Interviewer: What is the target, and where does the binder sit?

Designer: It is a MerR family transcriptional regulator from Bacillaceae, possibly just one domain. The binder, an antibody Fv, covers the N-terminal stretch, an acidic loop and neighboring helices. All structures and binding effects here are computed inferences, not observations.

Interviewer: The target sequence is: MVLERGIIMLTVKEAAKRVSIPTSTIRYYDKEGLLPFIERDENGYRVFKEEDLFWLELVTCMRKTKMSIGVLRHVAHLYMEGDKTLDERIKIFQDHQKKLLKQKQDVEDALEKLEIKMNILRSTS

The starting design is: VH: EVQLVESGGGLVQPGGSLRLSCAASGFTFSKYSMHWVRQAPGKGLEWVSAIGKFFGLPYYADSVKGRFTISRDNSKNTLYLQMNSLRAEDTAVYYCARFRFSRKKATYFLDVWGQGTLVTVSS VL: DIQMTQSPSSLSASVGDRVTITCQASQDISSRLNWYQQKPGKAPKLLIYDASSLYTGVPSRFSGSGSGTDFTFTISSLQPEDIATYYCQQFYYYPVTFGQGTKVEIK

In silico complex, binder last:
């Protein structure tokens, strides 16, 4: 994702609006150690950048698809270590991708069976 | 000594390509987002592109989007700008610059600039 | 996009004079404005960030003020080495934009 326009530095409220999640969810992610990249001003308030929004969107999507807080925390830690952890990060996302592809196939199979069932029901009514 | 040195500029025909390099030394390159800024002869500064430090997310001005590609190689402490489909209006001195955060003011600035490399696009 | 307009485009002043340059943003940018100096044939140098904060190693004769849309850059006592073009730059909104520059010369 390439973001060409928008506020360069966002508050937690602005970040929440951009990624369409509650501020409480962002604060929860931070408390759980999922947001190690964010900057803080001298008063301790969070400062979000576009890479933080990219990461917030990814975390949110992975949480919706049942990736655990623990796995996400580990990935965040690996990112902080830099390029040397690239292969491990790829592996973690590939394993999740395999899970998502299986879930997609299961949903497609269920939709096909439902269509057959509905056709049978329509023909007997 | 914190230093940025650009290279790769030169004369090229319209529609041509060039790859600019920016060699960094004296600081931990991987900890900083990096920018390209250009200046046409006799004109002001124009922001061109930026690249993030954690995910390498690229940013482009509308005038170069689709034609220029910013990249970095942290193992070589080098920032790149691949410029394709060059036009006469791309003629400029190209500077790389380091993007630094100030906690006190919660703001960013370009604190270190290279000396620039001249790109001339002419028939 | 945020347009940055500097005034004047150029000026001449004597050594020791107080020099003032203004910068106006086309919309509210809070305090997210930086000032750069570019001497002839050289790369730009950061002087002031966040409207009024002096960058490390920059002489105290340089100062800045303002917020919102109207910003001022001042050299309290012009020196011969201050011959340069000065640029304001907003870092509030992508795309990043610069003022057109103000060329400062010695009479």
């Amino acid at each position: 994702m390439v973001l060409e326009r928008g506020i360069i530095m966002l508050t937690v409220k602005e970040a929440a609006k951009r990624v369409s999640i509650p501020t409480s969810t962002i604060r929860y992610y931070d408390k759980e150690g999922l947001l190690p990249f964010i900057e803080r001003d001298e008063n301790g308030y969070r400062v979000f950048k576009e890479e933080d929004l990219f990461w917030l969107e990814l975390v949110t999507c992975m949480r919706k698809t049942k990736m655990s807080i623990g796995v996400l925390r580990h990935v965040a830690h690996l990112y902080m270590e830099g390029d040397k952890t690239l292969d491990e990060r790829i592996k973690i996302f590939q394993d999740h991708q395999k899970k998502l592809l299986k879930q997609k196939q299961d949903v497609e199979d269920a939709l096909e069976k439902l269509e057959i069932k509905m056709n049978i029901l329509r023909s007997t009514s | 000594e914190v230093q940025l040195v650009e290279s790769g500029g030169g004369l090229v025909q319209p529609g041509g390509s060039l790859r600019l390099s920016c060699a960094a030394s004296g600081f931990t390159f991987s900890k900083y987002s990096m920018h390209w800024v250009r200046q046409a002869p006799g004109k002001g500064l124009e922001w061109v592109s930026a690249i993030g430090k954690f995910f390498g997310l690229p940013y482009y001005a509308d005038s170069v989007k689709g034609r220029f590609t910013i990249s970095r190689d942290n193992s070589k402490n080098t920032l790149y700008l691949q410029m394709n489909s060059l036009r006469a209006e791309d003629t400029a001195v190209y500077y790389c610059a380091r993007f630094r955060f100030s906690r006190k003011k919660a703001t960013y600035f370009l604190d270190v600039w290279g000396q620039g490399t001249l790109v001339t696009v002419s028939s | 996009d945020i347009q940055m307009t500097q005034s004047p485009s150029s000026l001449s002043a004597s050594v020791g004079d107080r020099v003032t340059i203004t910068c106006q943003a086309s919309q509210d940018i809070s305090s997210r404005l930086n000032w750069y100096q570019q001497k002839p044939g050289k790369a730009p140098k950061l002087l002031i960030y966040d409207a009024s904060s002096l960058y490390t190693g920059v002489p105290s004769r340089f100062s800045g003020s303002g917020s919102g849309t109207d910003f001022t850059f001042t050299i309290s006592s012009l020196q011969p080495e201050d011959i340069a073009t000065y640029y304001c730059q907003q870092f509030y909104y992508y795309p990043v934009t610069f003022g057109q520059g103000t060329k400062v010369e010695i009479k």

How do we tell residues apart?

Designer: Binder residues carry VH or VL and are numbered sequentially along each chain, not by an antibody scheme. Unlabelled residues are the target's. Each design is compared with the working design, the best so far.

Interviewer: Can VH L57F, VH R103K and VL Y92R be regarded as beneficial?

Designer: No, they are predicted to be inconsequential, so we keep the start. VH Phe57 still rests against Glu51 and Phe54, but it and several neighbors lose backbone hydrogen bonds to Glu51. VH Lys103 and VL Arg92 retain their backbone pairings with Glu42 and Ile8.

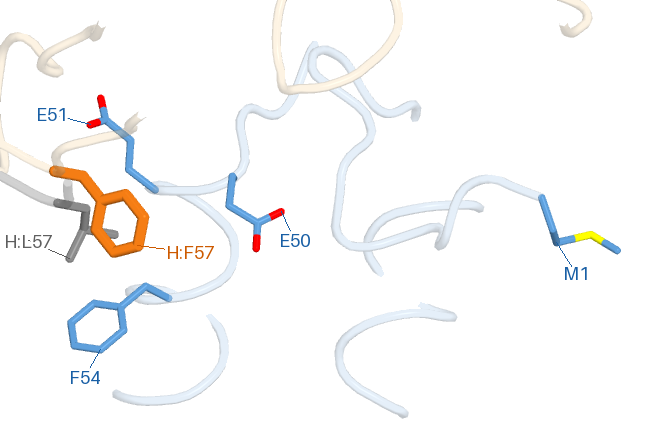
VH L57F near Glu50, Glu51 and Phe54, with the old side chain gray, the new one orange and target residues blue. Each close-up shows one of several predicted models, with close polar atoms joined by dashes; a bond that most other predictions lack is treated as absent in the text.

Interviewer: Is binding lost with VH F55K and VH Y59T?

Designer: Yes, predicted binding declines sharply, with no reliable placement on the target. VH Phe55 lay against Glu51, Phe54, Trp55 and Tyr79, and VH Tyr59 against Leu3 and Glu50. Both rings go at once, so this design cannot apportion the blame.

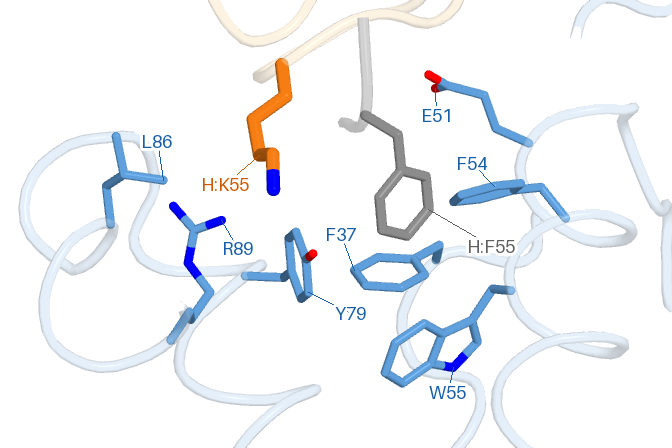
VH F55K overlaid on the earlier pose, near Phe54, Trp55 and Tyr79.

Interviewer: How would you classify VH G52K, VH F54K and VH F55K together?

Designer: Strongly affinity-reducing in the prediction, and the pose becomes uncertain. VH Gly52 only grazed Glu51, while VH Phe54 covered Phe37 and Met80. Lysines might seem suited to a nearby glutamate, but this patch is largely hydrophobic and probably accommodates charge poorly.

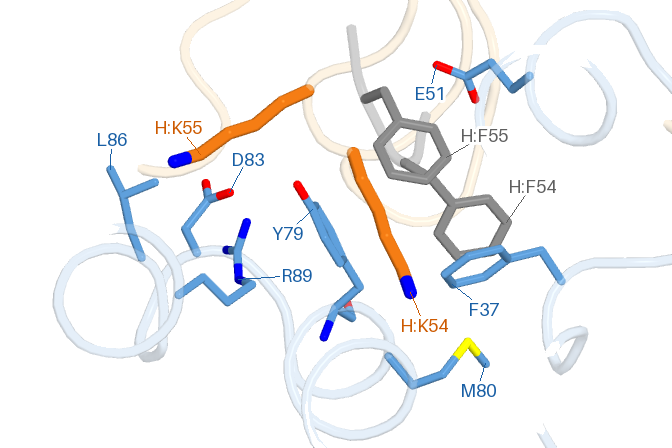
VH F54K and VH F55K overlaid on the earlier pose, near Phe37, Glu51, Tyr79 and Met80.

Interviewer: Does VL R32S hurt or help?

Designer: It is predicted to hurt greatly, leaving no dependable pose. VL Arg32 lay against Met9. Arginine's long stem can cover a methionine where serine falls short, though that contact alone hardly explains so large a drop.

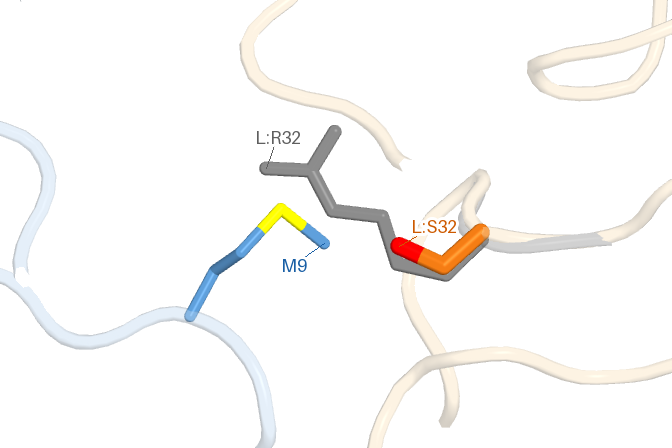
VL R32S overlaid on the earlier pose, beside Met9.

Interviewer: Are VH R100L and VL Y92R predicted to strengthen or weaken binding?

Designer: Neither; predicted binding stays about the same, and we retain the start. VH position 100 has no consistent contact either way. VL Arg92 gives up the tyrosine's packing against Ile7 but keeps the backbone bond to Ile8, which needs no particular side chain.

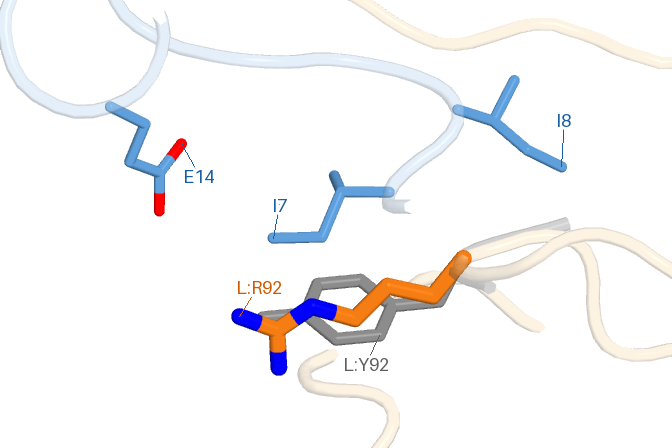
VL Y92R beside Ile7 and Ile8.

Interviewer: Does VH A106G raise binding?

Designer: It doesn't; predicted binding falls steeply, and no pose is trustworthy. VH Ala106 touched Asp41, but the previous design lost that contact harmlessly. Perhaps glycine makes CDR-H3 too flexible; the contacts don't settle it.

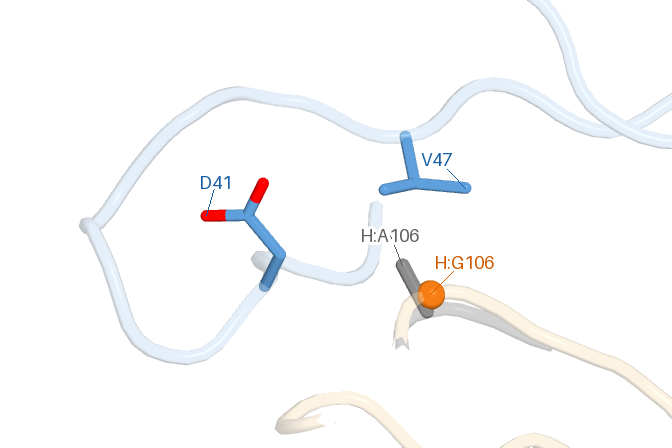
VH A106G overlaid on the earlier pose, near Asp41 and Val47.

Interviewer: Can VH S33E be considered beneficial?

Designer: Yes, it is predicted to be beneficial, and this becomes the working design. VH Ser33 had no lasting contact, whereas glutamate reaches Lys49 and forms a salt bridge. That charge pairing plausibly outweighs losing VL Phe91's contact with Ile8 and VH Leu57's backbone bond to Glu51.

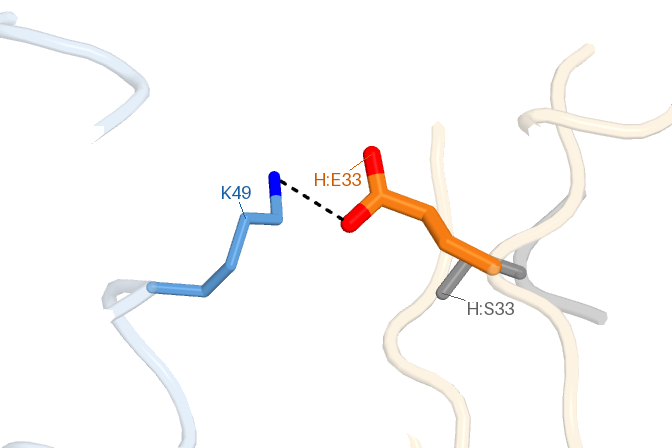
VH S33E beside Lys49.

Interviewer: Is binding lost with VH F55K alone?

Designer: Yes, predicted binding collapses, with no credible pose. In the working design, VH Phe55 leans on Tyr79 and bonds to Glu51 through its backbone. Lysine could offer the same backbone, so the likely problem is replacing a hydrophobic ring with a charge. This mutation alone could account for both earlier drops involving it.

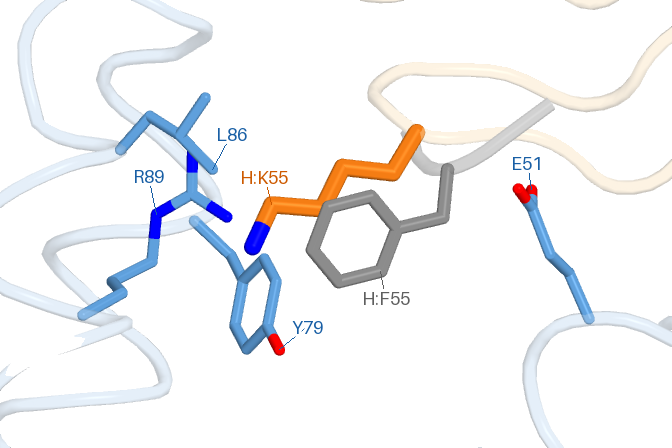
VH F55K overlaid on the earlier pose, near Glu51, Tyr79, Leu86 and Arg89.

Interviewer: How would you classify VH G56Y, VL Y92R and VL Y94R?

Designer: Affinity-enhancing by prediction, so all three enter the working design. Where glycine only brushed Glu51, VH Tyr56 makes a backbone bond to it, and also touches and hydrogen-bonds Asp83. VL Arg94 exchanges a hydrogen bond to Lys49 for a salt bridge with Glu50, while VL Arg92 keeps the old contacts. The new polar partnerships suit these acidic residues, but no single mutation can take the credit.

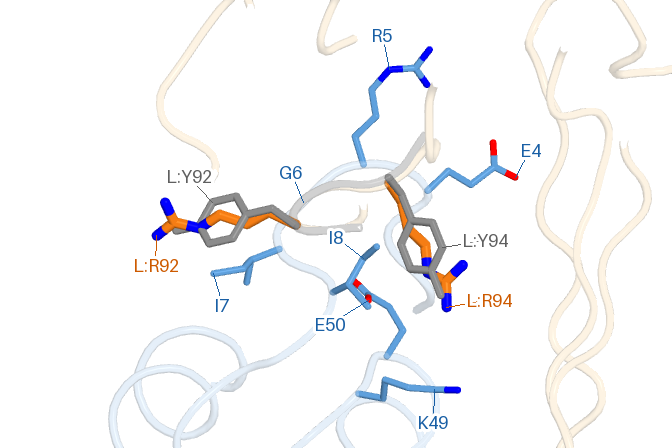
VL Y94R and VL Y92R near Gly6, Ile7, Ile8, Lys49 and Glu50.

Interviewer: Do VH F54W and VH L57G hurt or help?

Designer: They hurt predicted binding, so neither is kept. VH Trp54 still covers Phe37 and Met80, adding a hydrogen bond to Met80's backbone. VH Gly57, however, loses leucine's packing against Val2, Glu51 and Phe54, and much of the loop's backbone bonding to Glu51 disappears. Either mutation could be unsettling the loop.

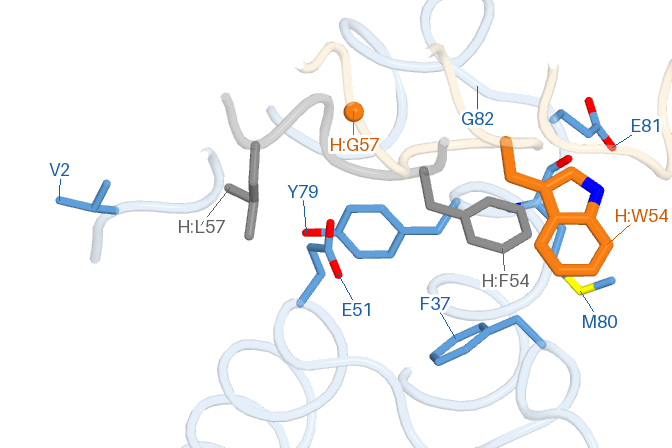
VH F54W and VH L57G near Val2, Phe37, Glu51 and Met80.

Interviewer: Are VH G52S, VH R103K and VL R94W predicted to strengthen or weaken binding?

Designer: Neither; the prediction hardly moves, and the working design stands. VH Ser52 gains a hydrogen bond to Glu51 as VH Tyr56 and VH Leu57 lose theirs. VH Lys103 drops arginine's bonds to the Arg40 and Asp41 backbone. VL Trp94 forfeits the Glu50 salt bridge but still holds Gly6 and Ile8. Gains and losses may cancel.

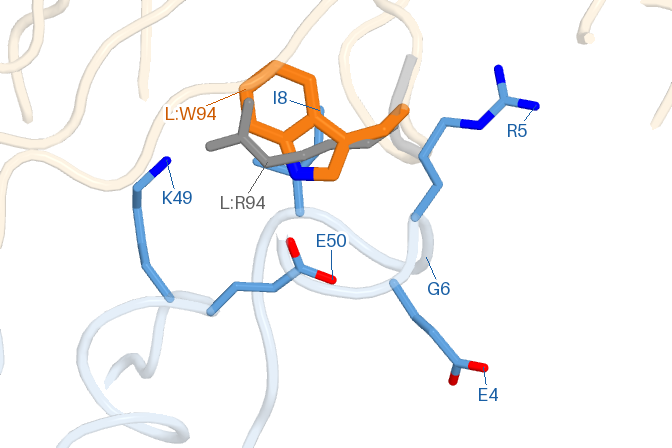
VL R94W near Gly6, Ile8 and Glu50.

Interviewer: Do VH F55Y, VH R103K and VL R94V raise binding?

Designer: They don't; they lower it in the prediction and are set aside. VH Tyr55 loses contact with Phe37 and Trp55, VH Lys103 sheds the same bonds as before, and VL Val94 cannot pair with Glu50. The previous design tolerated those last two losses, which casts suspicion on the tyrosine without isolating it.

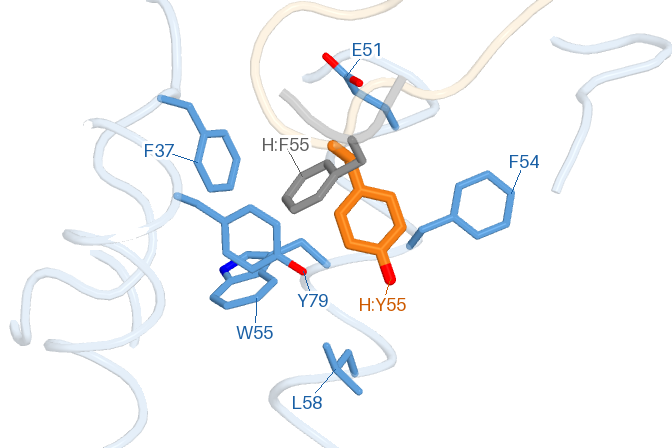
VH F55Y near Phe37, Phe54, Trp55 and Tyr79.

Interviewer: Can VH F99L and VH R103K be regarded as beneficial?

Designer: Yes, the pair is predicted to help and joins the working design. VH Phe99 had no stable contact, and leucine merely grazes Lys49. VH Lys103 keeps its Asp41 packing and Glu42 backbone pairing, again without arginine's extra bonds. VL Phe91 regains Ile8, so the loops may sit better, but the contacts explain little and neither mutation is isolated.

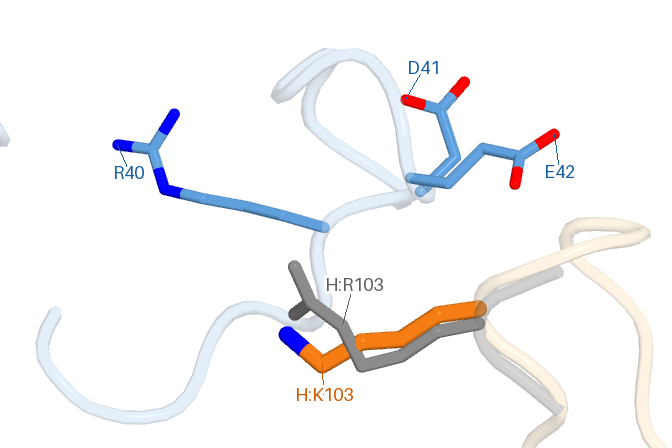
VH R103K beside Arg40, Asp41 and Glu42.

Interviewer: Is binding lost with VH F55Y alone?

Designer: Yes, predicted binding declines, so phenylalanine stays. Tyrosine still meets Phe54, Trp55 and Tyr79 but leaves Phe37 and Glu51, and neighboring backbone bonds to Glu51 break too. The added hydroxyl probably fits this hydrophobic pocket poorly and shifts the loop.

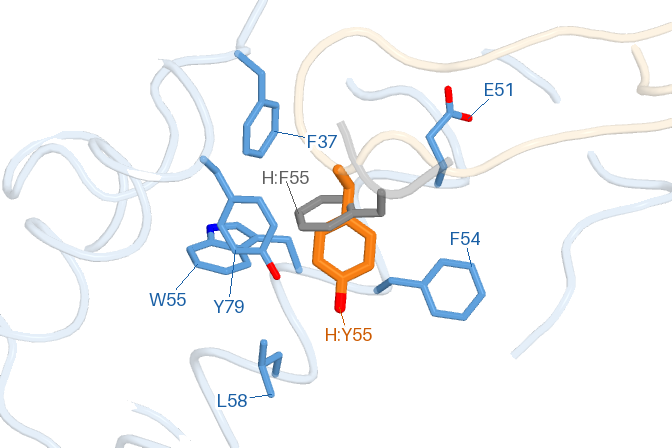
VH F55Y near Phe37, Glu51, Phe54, Trp55 and Tyr79.

Interviewer: How would you classify VH F54L?

Designer: Neutral in the prediction, leaving the working design unchanged. Leucine loses Met80 but preserves the Phe37 contact and the backbone bond to Glu51. A smaller hydrophobic side chain apparently suffices here.

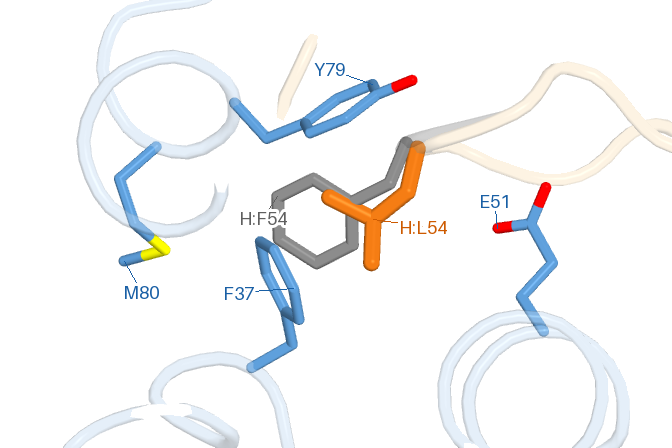
VH F54L near Phe37, Glu51 and Met80.

Interviewer: Which design is best overall?

Designer: The one carrying VH S33E, VH G56Y, VH F99L, VH R103K, VL Y92R and VL Y94R. It has a confidently modelled interface and is predicted to bind far better than the start.

Its sequence is: VH: EVQLVESGGGLVQPGGSLRLSCAASGFTFSKYEMHWVRQAPGKGLEWVSAIGKFFYLPYYADSVKGRFTISRDNSKNTLYLQMNSLRAEDTAVYYCARLRFSKKKATYFLDVWGQGTLVTVSS VL: DIQMTQSPSSLSASVGDRVTITCQASQDISSRLNWYQQKPGKAPKLLIYDASSLYTGVPSRFSGSGSGTDFTFTISSLQPEDIATYYCQQFRYRPVTFGQGTKVEIK

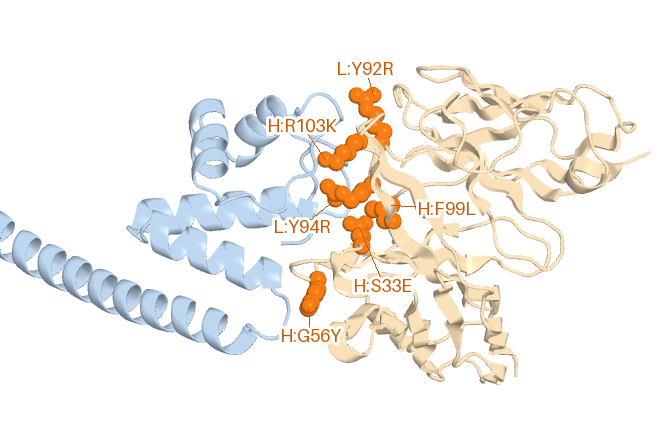
The whole final complex, target pale blue and binder pale orange, with side chains that differ from the start as orange spheres.

Interviewer: What does this target want from a binder?

Designer: The predictions favor hydrophobic CDR-H2 side chains against Phe37, Phe54, Trp55 and Tyr79, with the loop's backbone bonding to Glu51. That means phenylalanine at VH 55, phenylalanine or leucine at VH 54, and probably a bulky hydrophobic residue at VH 57.

Around that core, they favor glutamate at VH 33 facing Lys49. VH Tyr56 against Asp83 and VL Arg94 against Glu50 have support only as part of a group, as do VH Leu99 and VH Lys103. Backbone pairings with Gly6, Ile8 and Glu42 tolerate different side chains at VL 94, VL 92 and VH 103.

They argue against lysine or tyrosine at VH 55, and against trimming VL Arg32 to serine or VH Ala106 to glycine.